# Fitting a nanobody to a helical face of an RsbRD N-terminal domain protein

How does a binder grip a surface where charged side chains crowd around a few hydrophobic ones? It must cover the greasy spots while giving partners to the polar groups it strips of water. That is the challenge on this largely helical face of a bacterial target, the RsbT co-antagonist protein RsbRD N-terminal domain-containing protein.

Target sequence: MSKFLLDTSFHIVYRAFTIIKNIIAIMRLEETLKEKSSKIIKRWRDKIIESYPEDTRRFLKKEKDRFANPVGHTITNEIESLFYAFVNKDEEQVVNSLNHIIRIRAIHDFTPSSALYFVLELKDIIKDETEWDSYSKDEKEELDRRISALLLKAFDIYEQCRYKLYELRVNEVREQVGGLLKMANLVYEIPDMTSK

Starting nanobody (VHH) sequence: QVQLQESGGGLVQPGGSLRLSCAASGSDFWVILMGWYRQAPGKQREQVATISGMGRIDYADSVKGRFTISRDNAKNTVYLQMNSLKPEDTAVYYCNAGFYRSRGPRQESWGQGTQVTVSS

Co-folded model of the target and the binder:
């Protein structure tokens, strides 16, 4: 009887300690991301800009006028907004900011992987800017899951953007070909009426 | 709820200067954007200047070169230095903050407003 009560008490205390430990660890990573946000966002923005050819990179960095450089302005603003939303789990704003960034990258000359790689670079930047090895396995796995989910959302948005672009190109070709066929049919139909 | 405390308004002559300040207070929040808006009698509220946590600044065209916004992130305080004031700058100036409290959507808070009057 007393061994059973002691064993139950030890299990209860152990579970409570584990729960408190996990809560503290979660707050520490989130706190660090907030403290380091300026540096992480700057590096993340720079990684996106580095994916462009050198002449484009210089323009995107140098020209600050939002009307002369709407691409650079949008990337800078939306990366900041995306990071804030990601840290705070604001799913609606995550999707909104991703949409703005991906629409720009989908019309540029990138492979799908190159257009989306910046999502994975966030993890590398976080690992570099934090005491990554000091965090629990659960925290590391949670960040991995959230980055993977972000990439999958980015892929869905990218596919939708590319599908729309292809649809526009197909419709343009159909109108051009349709016009040519219509002209050819008018020519053939007139001669058909005159031939025996 | 995040509360915004504005100060620094008043009456000045054309060409004069004023410095507005606004401090965000409350518990358990992360302020990510602060700024100043103004509303003149009979007009709609308009953006004057905003500053993000990274220090990215946007000014209305009408105040560029005359107004300077700055931010002290440690104090969650935004400042607006207004130089070369014109009668057209007469308005109630409102502080605005965008913030997160915890998991969830971005929230917004406004100050009570402070009167700035530019007249001879």
């Amino acid at each position: 009887m007393s061994k059973f009560l002691l064993d139950t008490s030890f299990h209860i205390v152990y579970r409570a300690f584990t729960i408190i430990k996990n809560i503290i660890a979660i707050m520490r990573l989130e706190e660090t991301l907030k403290e380091k946000s300026s540096k992480i966002i700057k590096r993340w923005r720079d990684k996106i800009i580095e994916s462009y050819p050198e002449d484009t990179r210089r323009f995107l960095k140098k020209e600050k006028d939002r009307f002369a450089n709407p691409v650079g302005h949008t990337i800078t603003n939306e990366i900041e907004s995306l990071f804030y939303a990601f840290v705070n789990k604001d799913e609606e704003q995550v999707v909104n900011s991703l949409n703005h960034i991906i629409r720009i990258r989908a019309i540029h000359d990138f492979t799908p992987s190159s257009a989306l790689y910046f999502v994975l670079e966030l993890k590398d930047i976080i690992k570099d800017e934090t005491e990554w090895d000091s965090y629990s396995k659960d925290e590391k796995e949670e960040l991995d899951r959230r980055i993977s989910a972000l990439l999958l959302k980015a892929f869905d948005i990218y596919e939708q953007c590319r599908y729309k672009l292809y649809e526009l190109r197909v419709n343009e070709v159909r109108e051009q070909v349709g016009g040519l066929l219509k002209m050819a049919n008018l020519v053939y139909e007139i001669p058909d009426m005159t031939s025996k | 709820q995040v509360q915004l405390q504005e100060s620094g308004g008043g009456l000045v002559q054309p060409g004069g200067s004023l410095r507005l300040s606004c401090a965000a207070s409350g518990s358990d929040f992360w302020v990510i954007l602060m700024g100043w808006y103004r509303q003149a009698p009979g007009k709609q509220r308009e953006q004057v200047a905003t500053i993000s946590g990274m220090g990215r600044i946007d000014y209305a065209d009408s105040v560029k070169g005359r107004f300077t916004i700055s931010r002290d992130n440690a104090k969650n305080t935004v400042y607006l230095q207004m130089n070369s004031l014109k009668p057209e700058d007469t308005a109630v100036y409102y502080c605005n903050a965008g913030f997160y409290r915890s998991r969830g959507p971005r929230q917004e808070s406004w100050g009570q407003g402070t009167q700035v009057t530019v007249s001879s």

Residues are numbered sequentially along each chain, without an antibody numbering scheme. All structures and binding effects here come from computer prediction rather than laboratory measurement. Each round mutates the current lead, initially the starting nanobody.

## Round 1: Arg56Leu

Problem: Binder Arg56, in CDR2, hydrogen-bonds to target His73 and rests against Thr76. Is the predicted effect of Arg56Leu on affinity positive, negative, or null?

Solution: Strongly negative. The variant has no reliable binding pose and is dropped. Leucine's side chain cannot hydrogen-bond, which probably suits this polar neighbourhood poorly.

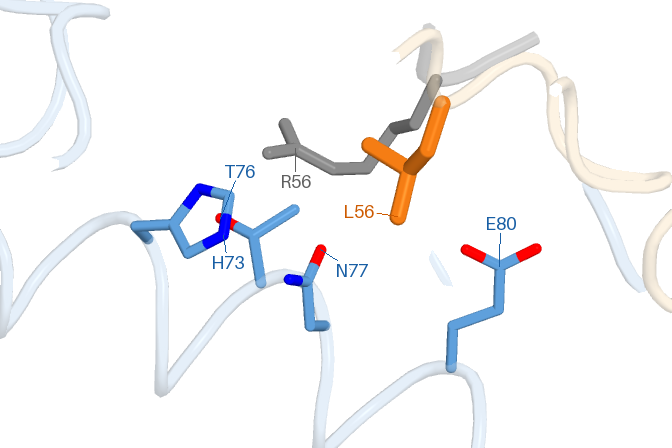
Arg56Leu is overlaid on the earlier pose near His73, Thr76, Asn77 and Glu80, with the old side chain gray, the new one orange and target residues blue. In every panel, a dashed line is a polar contact in that particular model; the discussion ignores those that don't recur across predictions.

## Round 2: Ile32Glu

Problem: Binder Ile32, in CDR1, lies against target Tyr84. Is the Ile32Glu variant predicted to bind more tightly than the current lead?

Solution: No, far less tightly, and its placement becomes uncertain. A carboxylate is costly to bury and is probably a poor substitute for hydrocarbon beside an aromatic ring. Ile32 stays.

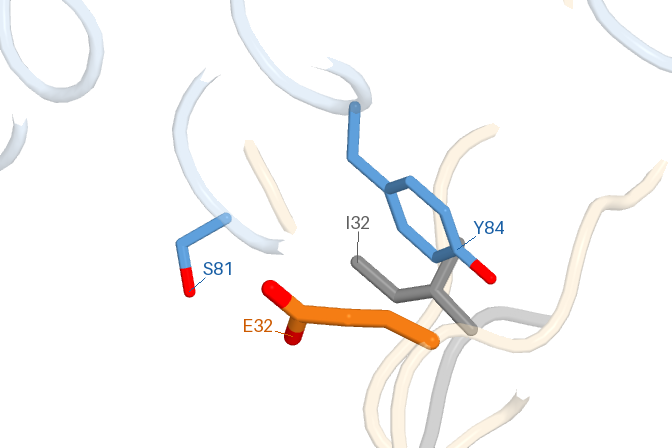
Ile32Glu is shown with target Ser81 and Tyr84.

## Round 3: Arg56Glu

Problem: Arg56Glu reverses the charge of the binder residue that touches target His73 and Thr76. Classify its computed effect on affinity: enhancing, neutral, or detrimental?

Solution: Enhancing, so this variant becomes the current lead. Glu56 lies against target Arg45 and forms a salt bridge with it. That pairing likely outweighs both the lost His73 bond and the nearby negative charge of target Glu63; leucine could offer no such compensation. Elsewhere, binder Ser102 gains a backbone hydrogen bond to target Asn88, while binder Trp30 loses touch with that residue.

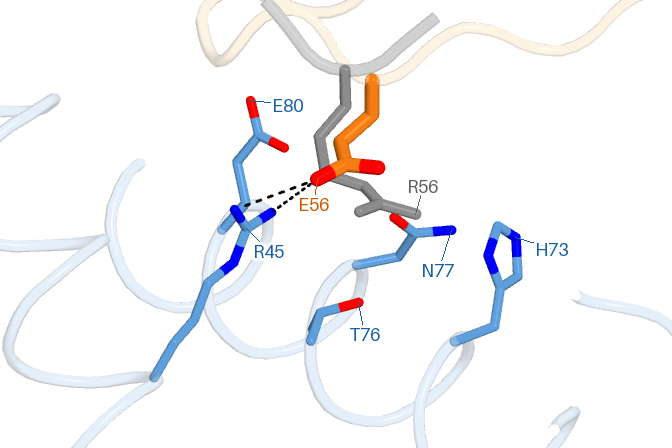
Arg56Glu is shown with target Arg45, His73, Thr76, Asn77 and Glu80.

## Round 4: Tyr100Asn

Problem: Binder Tyr100, in CDR3, nestles against target Tyr84, Asn88 and Asp90, and hydrogen-bonds to Asp90. In the computational model, does Tyr100Asn tighten or loosen the complex?

Solution: It loosens the complex greatly, leaving no dependable pose. Asparagine can donate hydrogen bonds, but is probably too short to both cover Tyr84 and reach Asp90. The tyrosine is retained.

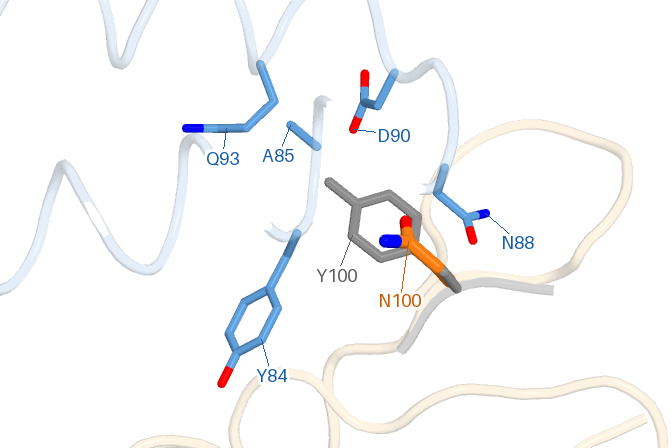
Tyr100Asn is overlaid on the earlier pose near target Tyr84, Asn88 and Asp90.

## Round 5: Met54Tyr

Problem: Binder Met54, in CDR2, touches target Ser38, Ile41, Lys42 and Glu80, with a backbone hydrogen bond to Glu80. True or false: Met54Tyr strengthens predicted binding.

Solution: False; predicted binding gets much weaker, with no convincing docked arrangement. A bulky, rigid ring may not fit where flexible methionine does. The current lead is unchanged.

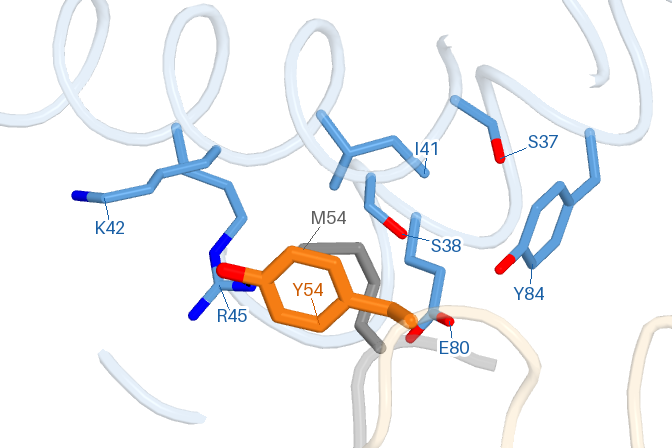
Met54Tyr is shown among target Ser38, Ile41, Lys42, Arg45 and Glu80.

## Round 6: Trp30Tyr

Problem: Binder Trp30, in CDR1, spreads across target Lys34, Ser37, Tyr84 and Val87. Can you tell whether Trp30Tyr improves or worsens modelled binding?

Solution: It worsens it sharply, and the complex cannot be placed with confidence. Tyrosine is aromatic too, but likely lacks the breadth of tryptophan's fused rings. Trp30 stays.

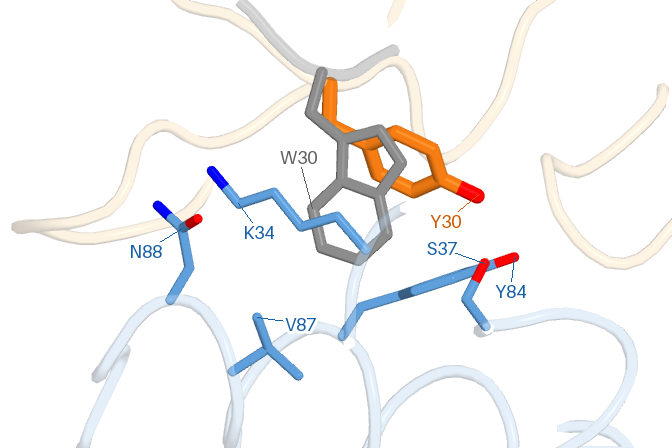
Trp30Tyr is overlaid on the earlier pose near target Lys34, Ser37, Tyr84 and Val87.

## Round 7: Gly26Arg

Problem: Binder Gly26, in CDR1, makes no consistent contact with the target. Is the expected effect of Gly26Arg on affinity positive, negative, or null?

Solution: Strongly negative, with no trustworthy pose, so the mutation is discarded. Contacts do not explain this. Glycine permits unusual backbone angles, and replacing it might reshape the loop carrying Trp30 and Ile32.

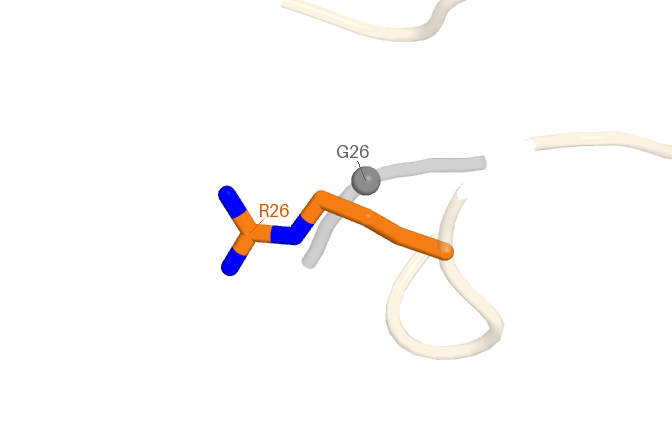
Gly26Arg is shown with no target residue close enough to draw.

## Round 8: Tyr100Phe

Problem: Tyr100Phe removes the hydroxyl from the binder residue that meets target Tyr84 and Asn88 and hydrogen-bonds to Asp90. Is the variant expected to bind more tightly than the current lead?

Solution: No, much less tightly, and no pose is convincing. The hydroxyl's bond to Asp90 is the likely loss. Together with the asparagine result, this suggests the position needs a donor held at the far end of a ring. Tyr100 remains.

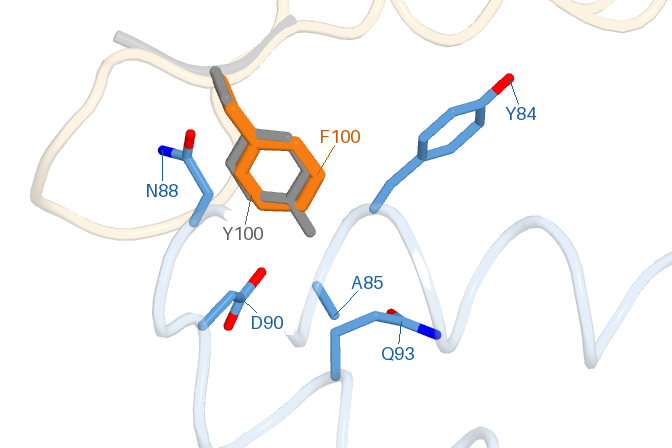
Tyr100Phe is overlaid on the earlier pose near target Tyr84, Ala85, Asn88 and Asp90.

## Round 9: Trp30Ile

Problem: Trp30Ile puts an aliphatic side chain where the binder's indole covers target Lys34, Ser37, Tyr84 and Val87. Is its predicted effect on affinity enhancing, neutral, or detrimental?

Solution: Highly detrimental; the binding mode becomes unclear and the variant is dropped. Neither a smaller ring nor a compact hydrophobic group substitutes for tryptophan, suggesting that its broad, flat shape matters.

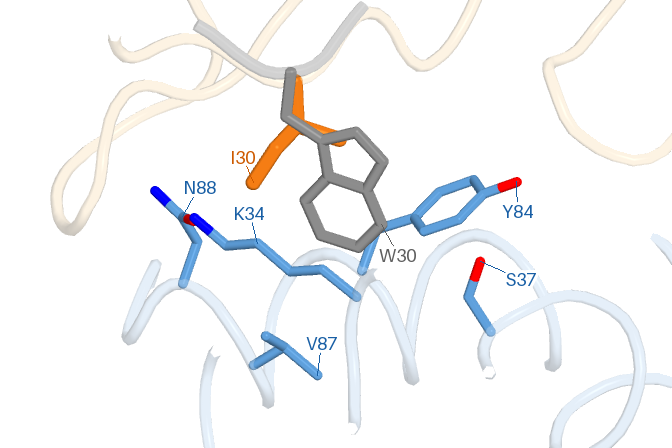
Trp30Ile is overlaid on the earlier pose near target Lys34, Ser37, Tyr84 and Val87.

## Round 10: Gly53Ala

Problem: Binder Gly53, in CDR2, makes a backbone hydrogen bond to target Glu80. In the model, does Gly53Ala tighten or loosen the complex?

Solution: It loosens it severely, and no reliable pose emerges. Alanine has the same backbone groups, so its methyl may crowd the interface or bend the loop away from Glu80. The glycine is kept.

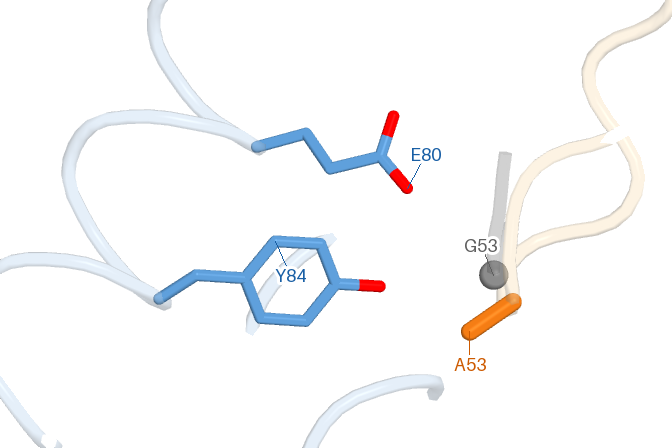
Gly53Ala is shown with target Glu80 and Tyr84.

## Round 11: Asp58Val

Problem: Binder Asp58, in CDR2, forms a salt bridge with Arg66 in a target loop. True or false: Asp58Val strengthens computed binding.

Solution: False; computed binding is far weaker and the pose is uncertain, so Asp58 stays. The mutation removes a charge and also adds a branched hydrophobic group, which may sit badly in these polar surroundings. This round alone cannot separate the two effects.

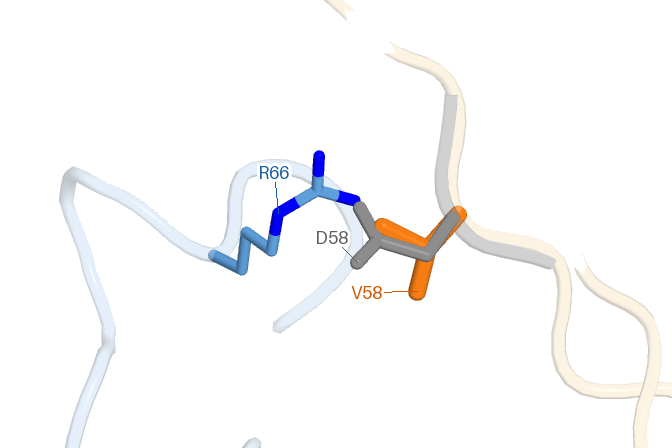
Asp58Val is overlaid on the earlier pose near target Arg66.

## Round 12: Arg106Asn

Problem: Binder Arg106, in CDR3, makes a backbone hydrogen bond to target Asp90. Does Arg106Asn improve or worsen predicted binding?

Solution: It worsens it greatly, with no credible pose, and is set aside. A backbone contact does not explain this, since asparagine could make it too. Arginine may support the loop's shape or provide favorable charge near Asp90.

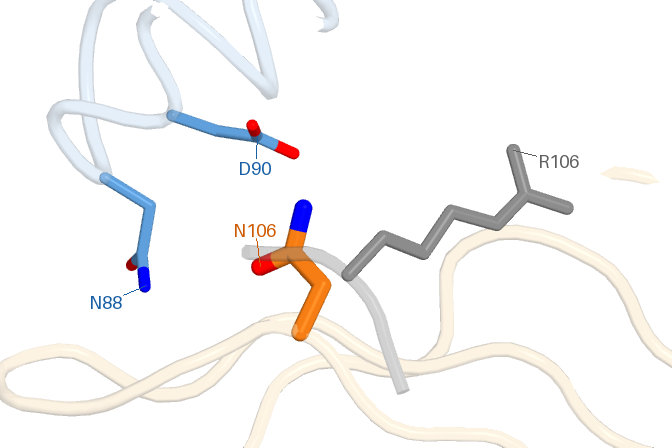
Arg106Asn is overlaid on the earlier pose near target Asn88 and Asp90.

## Round 13: Met54Thr

Problem: Met54Thr shortens the binder side chain that touches target Ser38, Ile41, Lys42 and Glu80. Is the modelled effect on affinity positive, negative, or null?

Solution: Positive, and the variant becomes the current lead. Thr54 gives up Lys42 but keeps the other contacts, including the backbone bond to Glu80, and adds hydrogen bonds to target Arg45 and Glu80. Its compact shape probably places a hydroxyl where the much larger tyrosine cannot. Meanwhile, binder Trp30 regains target Asn88, and binder Ser102 loses its bond there.

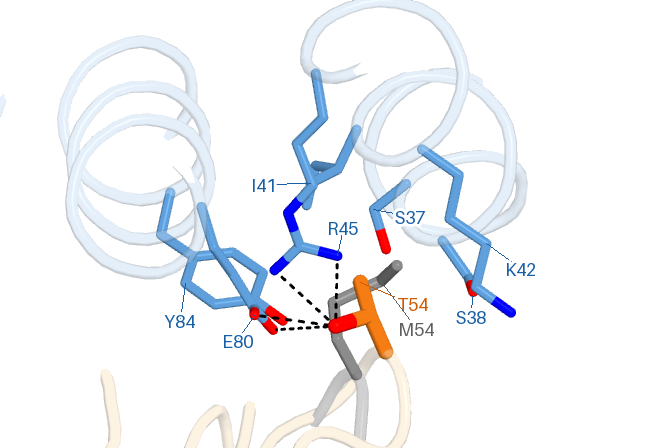
Met54Thr is shown among target Ser38, Ile41, Lys42, Arg45 and Glu80.

## Round 14: Arg103Gly

Problem: Binder Arg103, in CDR3, lies against target Lys89, which is also positively charged. Is the Arg103Gly variant predicted to bind more tightly than the current lead?

Solution: Yes, more tightly, and it takes over as the current lead. Gly103 only grazes target Asn88, so relief of charge repulsion is the likely benefit. The interface also shifts: binder Thr54 settles against target Arg45, binder Tyr100 reaches target Ala85, and binder Arg101 makes a backbone hydrogen bond to Asn88. Binder Trp30 loses contact with target Ser37 and Asn88.

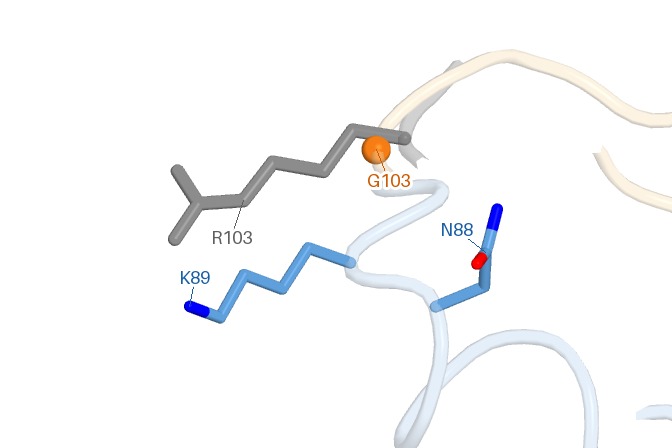
Arg103Gly is shown with target Asn88 and Lys89.

## Round 15: Gly103His

Problem: Gly103His restores a side chain where the binder only brushes target Asn88. Classify its expected effect on affinity: enhancing, neutral, or detrimental?

Solution: About neutral, so Gly103 stays. His103 hydrogen-bonds to target Glu30 and touches Asn88 and Lys89. Binder Gly104 gains a backbone-to-backbone bond with Asn88, but the previous round's shifts at Trp30, Thr54, Tyr100 and Arg101 reverse. Since mostly uncharged histidine does about as well as glycine, shedding the positive charge probably matters more than size.

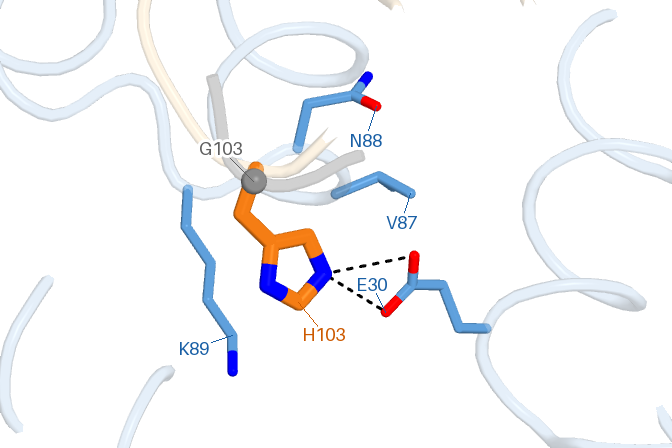
Gly103His is shown with target Glu30, Val87, Asn88 and Lys89.

## Round 16: Asp58Gly

Problem: Asp58Gly removes the binder side chain that pairs with target Arg66. In the computational model, does it tighten or loosen the complex?

Solution: Neither; modelled binding is about the same, and the current lead keeps Asp58. Gly58 makes no lasting target contact, so the salt bridge appears dispensable. Valine's poor showing therefore more likely reflects its branched, hydrophobic side chain than the missing charge.

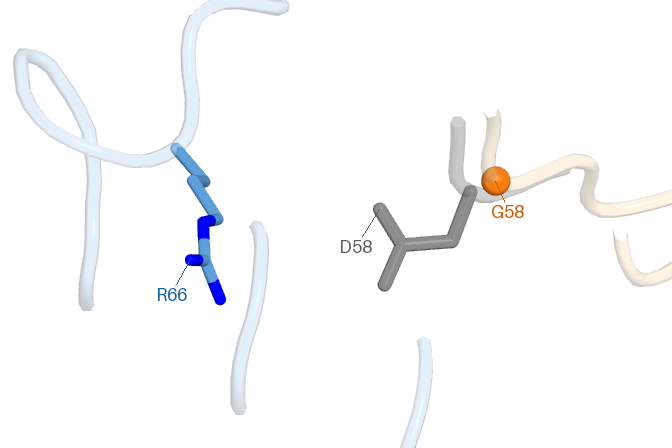
Asp58Gly is shown with target Arg66.

## What this target wants from a binder

The best design carries Met54Thr, Arg56Glu and Arg103Gly. It is predicted to bind far better than the starting nanobody, with a confidently modelled interface.

Final sequence: QVQLQESGGGLVQPGGSLRLSCAASGSDFWVILMGWYRQAPGKQREQVATISGTGEIDYADSVKGRFTISRDNAKNTVYLQMNSLKPEDTAVYYCNAGFYRSGGPRQESWGQGTQVTVSS

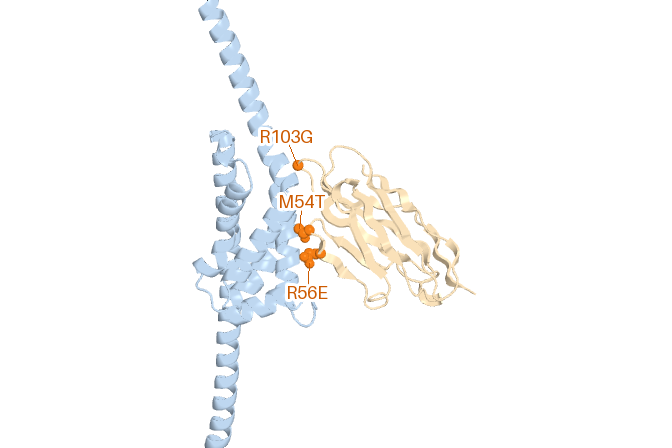
The final complex shows the target in pale blue and the binder in pale orange, with side chains that differ from the start as orange spheres.

The predictions favor surrounding target Tyr84 with binder Trp30, Ile32 and Tyr100. Position 30 prefers the broad indole, position 32 hydrocarbon over an acid, and position 100 a ring whose hydroxyl reaches target Asp90.

In CDR2, they favor small residues around target Glu80: Ser52, Gly53 and Thr54 all hydrogen-bond to it. Thr54 also engages target Arg45, as does the negative charge of binder Glu56. In CDR3, backbone bonds from Arg101 and Gly104 to target Asn88, and from Arg106 to target Asp90, complete the interface.

The modelled results argue against positive charge at binder position 103 beside target Lys89, added bulk at 53 or 54, leucine at 56 and valine at 58. They also favor keeping Gly26 and Arg106, whose importance their contacts do not explain.